Side-chain changes in a nanobody against a CheW-like protein

The target was a CheW-like domain-containing protein from Pseudomonadota. Its binding site consisted mainly of β-strands, bordered by loops and a short stretch of helix. The binder was a nanobody (VHH) of 115 residues.

Target sequence: MGSGKNLREFQMRLSERLRQAASAPPQSAHLGVQVGDRNLLVGLSEVGEIVALPGEITPVPLTHEWFRGLVNLRGSLYGVSDLARFEGRDATSMTKSTRLLAFAPRLGLQAAIVVDRMLGLQNDASLTEMEDEGATSGPAWLGRHWRDAEGRRWTELRLEELAGDERFLAVNR

Starting nanobody sequence: QLQLVESGGGLVQAGGSMRLSCAASRNIDNLLVGWHRQAPGKQRELVAKIDFDITNYADSVKGRFTISRDNTKNTVYLQMNSLKVEDTAVYYCAAFDISTKEGYWGQGTQVTVSS

The predicted pose of the binder on its target:
Amino acid sequence: MGSGKNLREFQMRLSERLRQAASAPPQSAHLGVQVGDRNLLVGLSEVGEIVALPGEITPVPLTHEWFRGLVNLRGSLYGVSDLARFEGRDATSMTKSTRLLAFAPRLGLQAAIVVDRMLGLQNDASLTEMEDEGATSGPAWLGRHWRDAEGRRWTELRLEELAGDERFLAVNR
Amino acid sequence: QLQLVESGGGLVQAGGSMRLSCAASRNIDNLLVGWHRQAPGKQRELVAKIDFDITNYADSVKGRFTISRDNTKNTVYLQMNSLKVEDTAVYYCAAFDISTKEGYWGQGTQVTVSS
Repeated sequence: MGSGKNLREFQMRLSERLRQAASAPPQSAHLGVQVGDRNLLVGLSEVGEIVALPGEITPVPLTHEWFRGLVNLRGSLYGVSDLARFEGRDATSMTKSTRLLAFAPRLGLQAAIVVDRMLGLQNDASLTEMEDEGATSGPAWLGRHWRDAEGRRWTELRLEELAGDERFLAVNR
Repeated sequence: QLQLVESGGGLVQAGGSMRLSCAASRNIDNLLVGWHRQAPGKQRELVAKIDFDITNYADSVKGRFTISRDNTKNTVYLQMNSLKVEDTAVYYCAAFDISTKEGYWGQGTQVTVSS
């Protein structure tokens, strides 16, 4: 019961260490994205796919302006939302750098958000959590603030919280 | 999975050029890709990587090596110019699949730079 399982676990851990030491990013890495003038950090485990903006997003009638419509991602339909517009800001510009960031399937929502551009992987070890200036109220999907080694400021974007947000889920007007 | 197969290695004179190729067994659009190398008796080290639109290089190869990818051919390249004896190593293609969170290695190709 235990010995065969233990050997498999050892072999799996060894393989994981070799992959992580050579090609894979650190276990707790974050993906950097730009939305408007903000730098956001999304936990790598919350990200499913990053795709270039498709030629067409299928509009859905009677939905909010921040809901762009539907796209087919590898045979599954994803709802696409403009996060900037969802927060009441100007709509995201559609450029060569624009990307759709799809939520990981484990979050239980086939959704993607539009981001202005990817800012690459950010290693957690290179990030320093910033002290709060005081109690600030904000949506549950925006978390802690960080500073990287180059002095850039980052805000955590929590996709699991966004996937459970009632406003985000209520795409109908 | 993903299989990665390197090609293009061999013997080259110092100061020469060589291009390595890495053929992937499937679409590479959603992969972080790169090259590592391992000289005899040394640890495997990152040489170059593509992180979406961002490329990074080891200091020892900056200005001499260029990584690129052709997603239509599912292929990653490493152009190596101004080769030095110190560049002698087994070069490995590497990939990380963002959606599955799995890392992958090729079998490696030997590059030998003679003086």

Residues are numbered sequentially along each chain, not by an antibody scheme. All structures and binding effects described here were computed, and experiments would be needed to confirm them.

In the starting model, all three complementarity-determining regions (CDRs) met the target. CDR1 contacted target Ile50 and Leu121, while CDR2 lay along the target strand from Met118 to Leu121 and also reached Ile50 and Arg99. CDR3 met target Ala24, Pro25, Leu44, Ser45 and Val47, and framework Trp105 rested against target Ser23. Each trial was built on and compared with the working design, meaning the best sequence up to that point.

1. The predicted effect of F96P on binding was detrimental. In the working design, Phe96 of CDR3 lay against target Ala24, Pro25 and Leu44, a nonpolar group well suited to an aromatic ring. The variant could not be placed reliably on the target. Proline offers less surface and restricts the backbone, so either lost packing or an altered loop may have been responsible. Phe96 was retained.

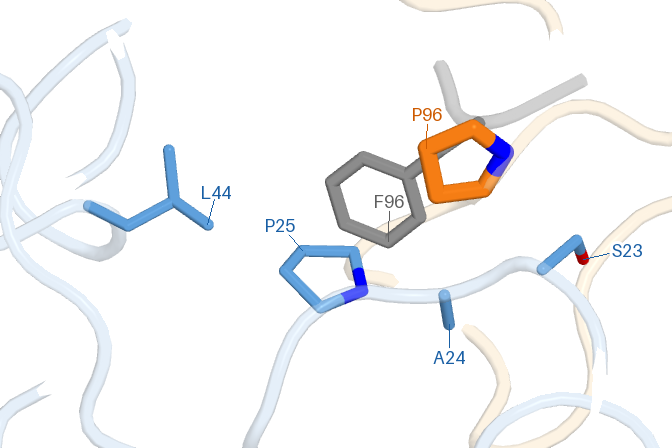
F96P near target Ser23, Ala24, Pro25 and Leu44, with the variant overlaid on the earlier pose, the old side chain in gray, the new one in orange and target residues in blue. The close-ups each come from a single predicted structure, whose polar contacts are dashed; some don't hold up in repeat predictions, and the text doesn't count them.

2. The K101I variant was predicted to be a worse binder than the working design. Lys101 of CDR3 had touched target Leu44 and Ser45 and formed a hydrogen bond to the backbone of Val47. Isoleucine is shorter, branched and without a side-chain donor, which plausibly made it a poor substitute, although the model gave it no dependable position. The change was dropped.

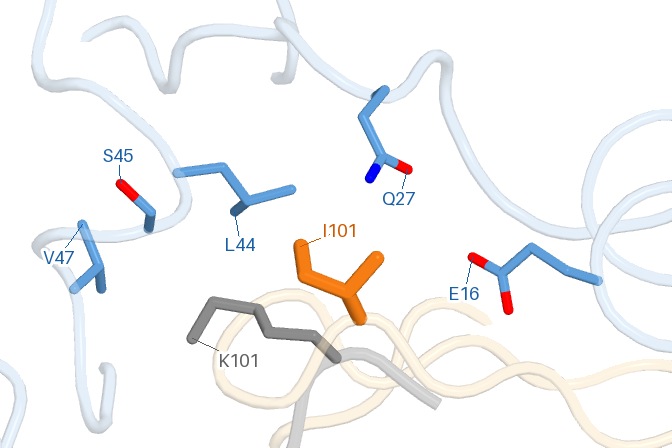
K101I overlaid on the earlier pose, with target Glu16, Gln27, Leu44, Ser45 and Val47.

3. In mutant N30W, modelled target binding was diminished. Asn30 of CDR1 had made a hydrogen bond to the backbone of target Ile50. A small amide can approach a strand closely, whereas a bulky indole may not have fitted there. The variant's binding geometry remained uncertain, and Asn30 stayed.

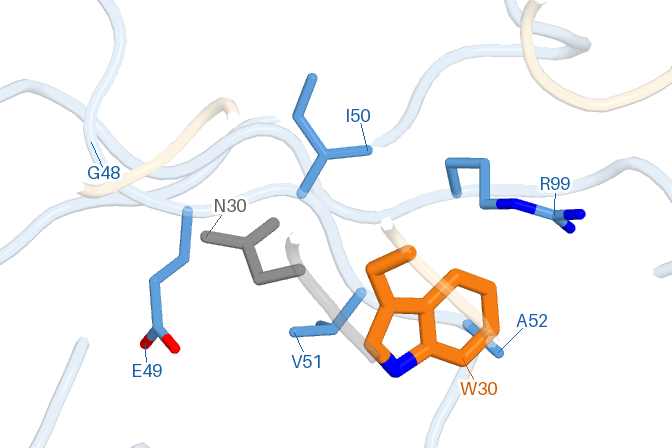
N30W beside target residues Gly48 to Ala52 and target Arg99.

4. Bearing I54Y + I98M, the binder was expected to bind the target less strongly. Ile54 of CDR2 had rested on target Leu119, while Ile98 of CDR3 only grazed target Leu44, Val47 and Gly48. The variant exchanged these branched side chains for a larger ring and a flexible thioether, and no trustworthy arrangement of the complex emerged. The loss could not be assigned to either change alone, and neither was kept.

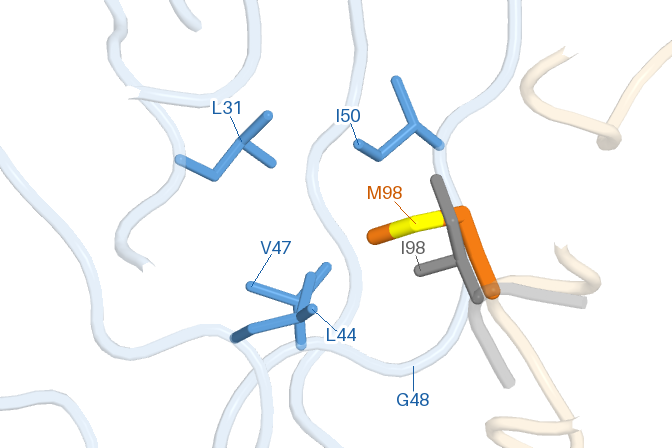
I98M with target Leu31, Leu44, Val47, Gly48 and Ile50.

5. The computed effect of S99R on binding was strongly favorable. Ser99 of CDR3 had scarcely reached target Gly48 and Glu49. The longer arginine packed against target Glu49 and Arg74, and binder Asn30 gained packing against target Ile50. No salt bridge to Glu49 was seen, and the new positive charge lay close to that of Arg74, so the added contact surface presumably outweighed any repulsion. S99R entered the working design.

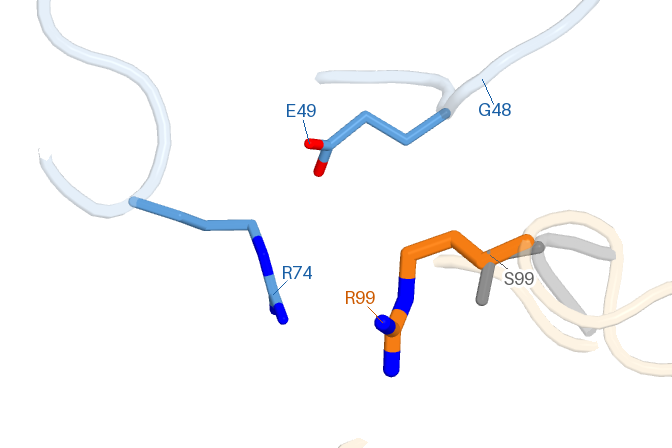
S99R with target Gly48, Glu49 and Arg74.

6. The K101V variant was modelled as a far worse binder than the new working design. Binder Lys101 had still touched target Ser45 and bonded to the Val47 backbone, but with valine the complex was poorly defined. As with isoleucine, a short hydrophobic side chain apparently could not supply the reach or polar tip of lysine. The change was rejected.

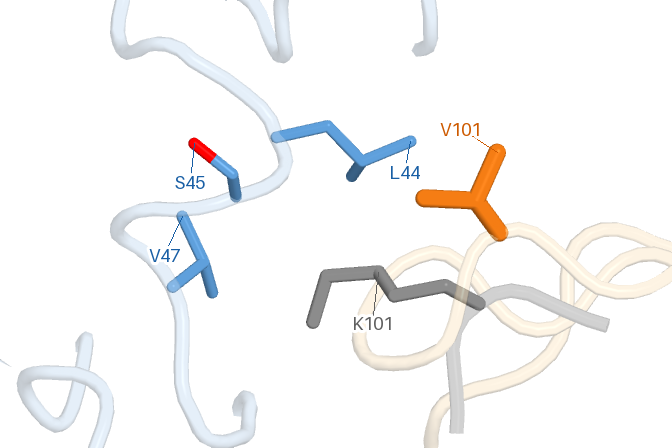
K101V superimposed on the earlier pose, with target Leu44, Ser45 and Val47.

7. In mutant F52D, predicted binding was greatly diminished. Phe52 of CDR2 had packed against target Ile50 and Met118, bridging hydrophobic residues from two strands. Aspartate made no persistent contact, and the nanobody adopted a different orientation. A small charged group that is costly to remove from water was probably ill suited to this patch. Phe52 was retained.

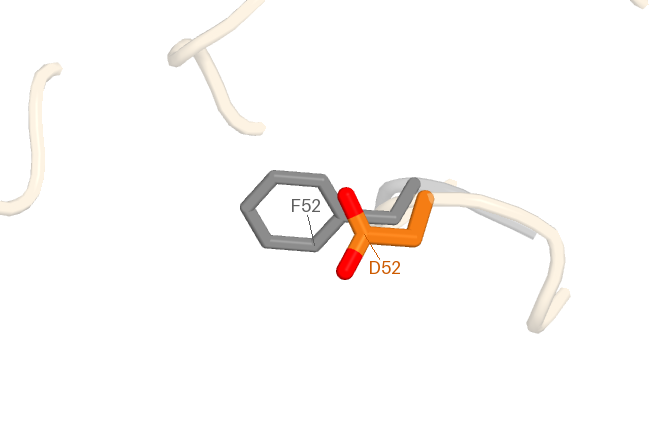
F52D with the old binder overlaid on the new pose and no target residue near enough to be drawn.

8. Bearing R99A, the binder was computed to bind less strongly. Alanine in this CDR3 position only brushed target Gly48 and Glu49, much as serine had. The packing against target Glu49 and Arg74 disappeared, as did that between binder Asn30 and target Ile50. This near reversal of trial 5 supported the inference that the position needed a side chain with reach. Binder Arg99 stayed.

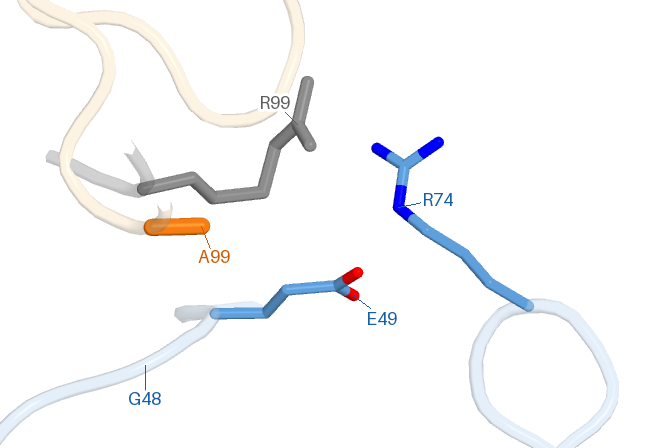
R99A with target Gly48, Glu49 and Arg74.

9. The predicted effect of N30W, now made in the design containing S99R, was severely detrimental. Here binder Asn30 had packed against target Glu49 and Ile50 in addition to forming its backbone hydrogen bond. Tryptophan again left the docking uncertain. The penalty was larger than in trial 3, perhaps because there was a more developed interface to disrupt, and the change was discarded.

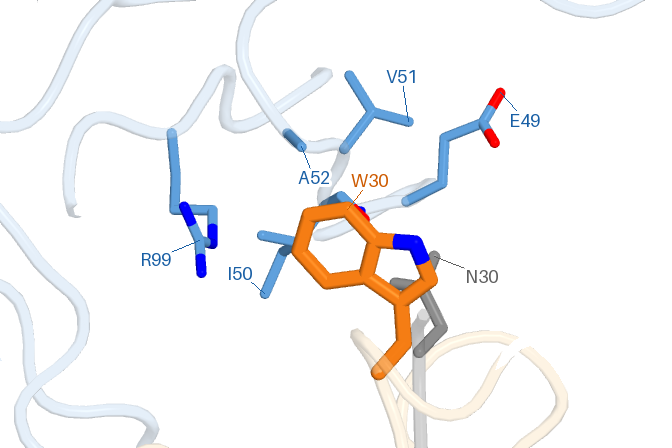
N30W beside target residues Glu49 to Ala52 and target Arg99.

10. The D51I + R99K variant was predicted to be a much worse binder than the working design. Asp51 of CDR2 had lain against target Gly120 and hydrogen-bonded to the Leu121 backbone, whereas isoleucine merely skimmed Gly120. In CDR3, lysine kept a positive charge near target Arg74 without reproducing the packing of arginine. Binder Ile54 gained contact with target Gly120, but binder Asn30 and Ile98 lost their packing against target Glu49 and Val47, respectively. Both changes removed interactions, so their shares of the loss could not be separated. Neither was carried forward.

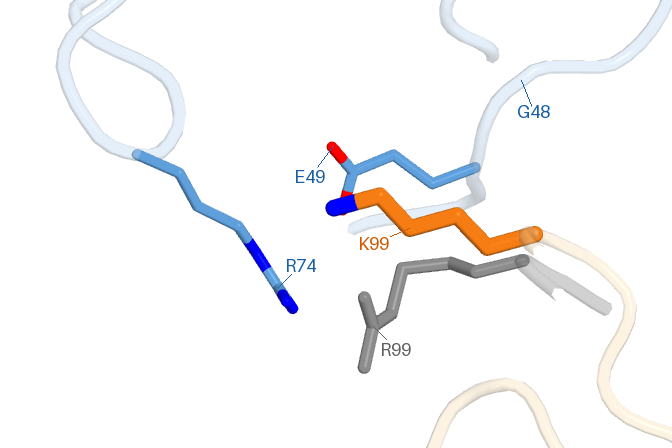
R99K with target Gly48, Glu49 and Arg74.

11. In mutant K101G, computed binding was sharply diminished. Glycine removed the CDR3 side chain at the point of contact with target Ser45 and the Val47 backbone, and may also have loosened the loop. No reliable complex was obtained. Since isoleucine, valine and glycine had all fared poorly, the simplest inference was that the length and hydrogen bonding of lysine mattered. Lys101 remained.

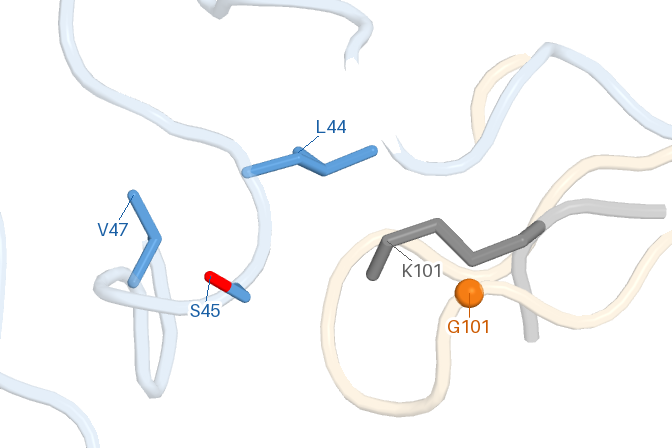
K101G with target Leu44, Ser45 and Val47.

12. Bearing N30D, the binder was expected to bind far less strongly. The CDR1 residue lost its hold on target Glu49 and Ile50, and the nanobody shifted. Binder Ile98 and Lys101 also lost packing against target Val47 and Ser45, respectively. Aspartate is nearly the size of asparagine, so bulk was an unlikely cause. More probably, its side chain could not donate a hydrogen bond and its charge was unwelcome beside Glu49. Asn30 was kept.

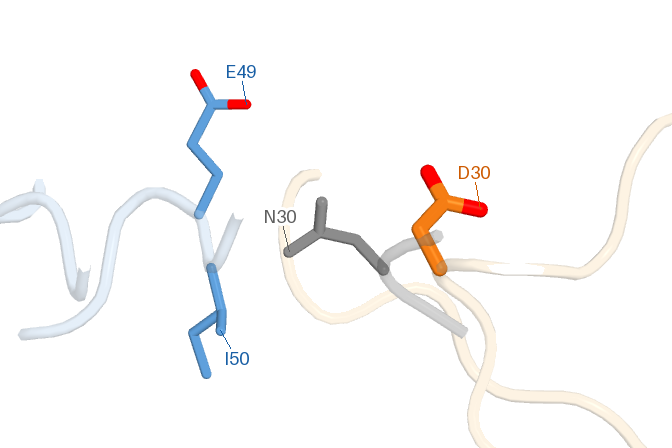
N30D with target Glu49 and Ile50.

13. The modelled effect of D53E on binding was favorable. Asp53 of CDR2 had formed a salt bridge with the target's Arg99. Glutamate, one methylene longer, instead formed a salt bridge with target Arg117 and a hydrogen bond to target Ser97. With the charge unchanged, the benefit seemed to come from reaching better-placed partners. D53E joined S99R in the working design.

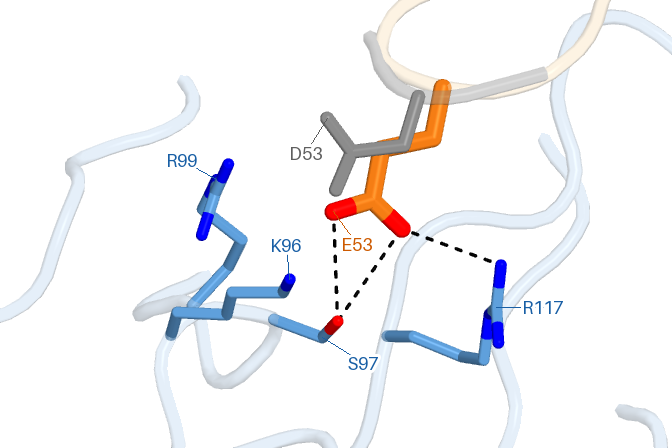
D53E with target Lys96, Ser97, Arg99 and Arg117.

14. The I54V + G103N variant was predicted to be a better binder than the working design. In CDR2, the smaller valine preserved the contact that isoleucine had made with target Leu119. In CDR3, Gly103 had lightly touched target Gln20, Ser23 and Ala24, while asparagine found no lasting partner. The nanobody shifted on the target, but the contacts did not explain the gain, and neither change could be credited alone. Both were carried forward.

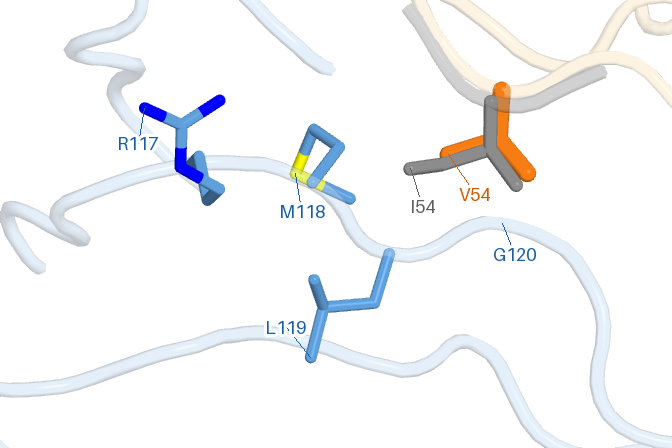
I54V with target Arg117, Met118, Leu119 and Gly120.

15. In mutant L32I, predicted binding was essentially preserved. Both leucine and isoleucine at this CDR1 position lay against target Leu121, suggesting that either hydrophobic shape would serve. Binder Ile98 and Lys101 gained packing against target Leu31 and Leu44, respectively, without an evident net benefit. The working design kept Leu32.

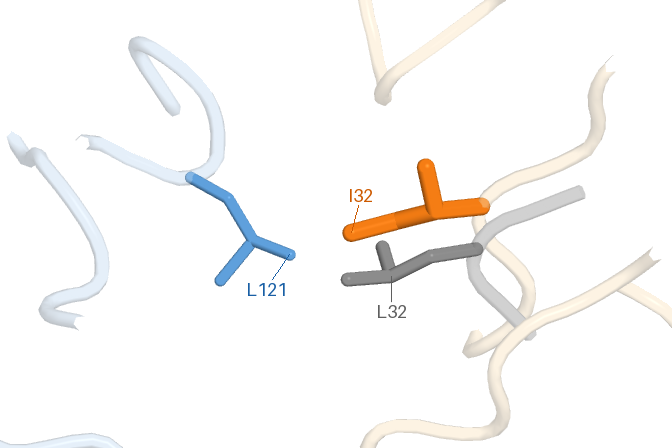
L32I with target Leu121.

The best design overall was that of trial 14, carrying D53E + I54V + S99R + G103N. It was predicted to bind far better than the starting nanobody, and its interface was modelled with confidence.

Final nanobody sequence: QLQLVESGGGLVQAGGSMRLSCAASRNIDNLLVGWHRQAPGKQRELVAKIDFEVTNYADSVKGRFTISRDNTKNTVYLQMNSLKVEDTAVYYCAAFDIRTKENYWGQGTQVTVSS

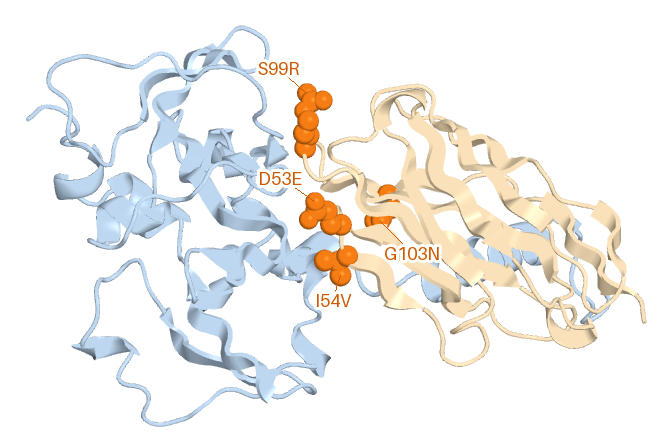
The whole final complex, with the target in pale blue, the binder in pale orange and side chains that differ from the start as orange spheres.

Taken together, the predictions favored a binder that combined hydrogen bonds to the target's backbone with hydrophobic packing nearby. Binder Asn30, Asp51 and Lys101 supplied the bonds to target Ile50, Leu121 and Val47, respectively, although Asp51 was never changed alone. Phenylalanine suited binder position 52, against target Ile50 and Met118, and position 96, against target Leu44. Aliphatic side chains covered target Leu121 and Leu119, with leucine or isoleucine at binder position 32 and valine, tested only alongside Asn103, at position 54.

Among the charged contacts, the predictions favored arginine at binder position 99 to lie against target Glu49 and Arg74, and glutamate at position 53 to reach target Ser97 and Arg117. They disfavored a bulky ring or negative charge at binder position 30, aspartate at 52, proline at 96, small side chains at 99, and glycine or branched hydrophobic residues in place of Lys101.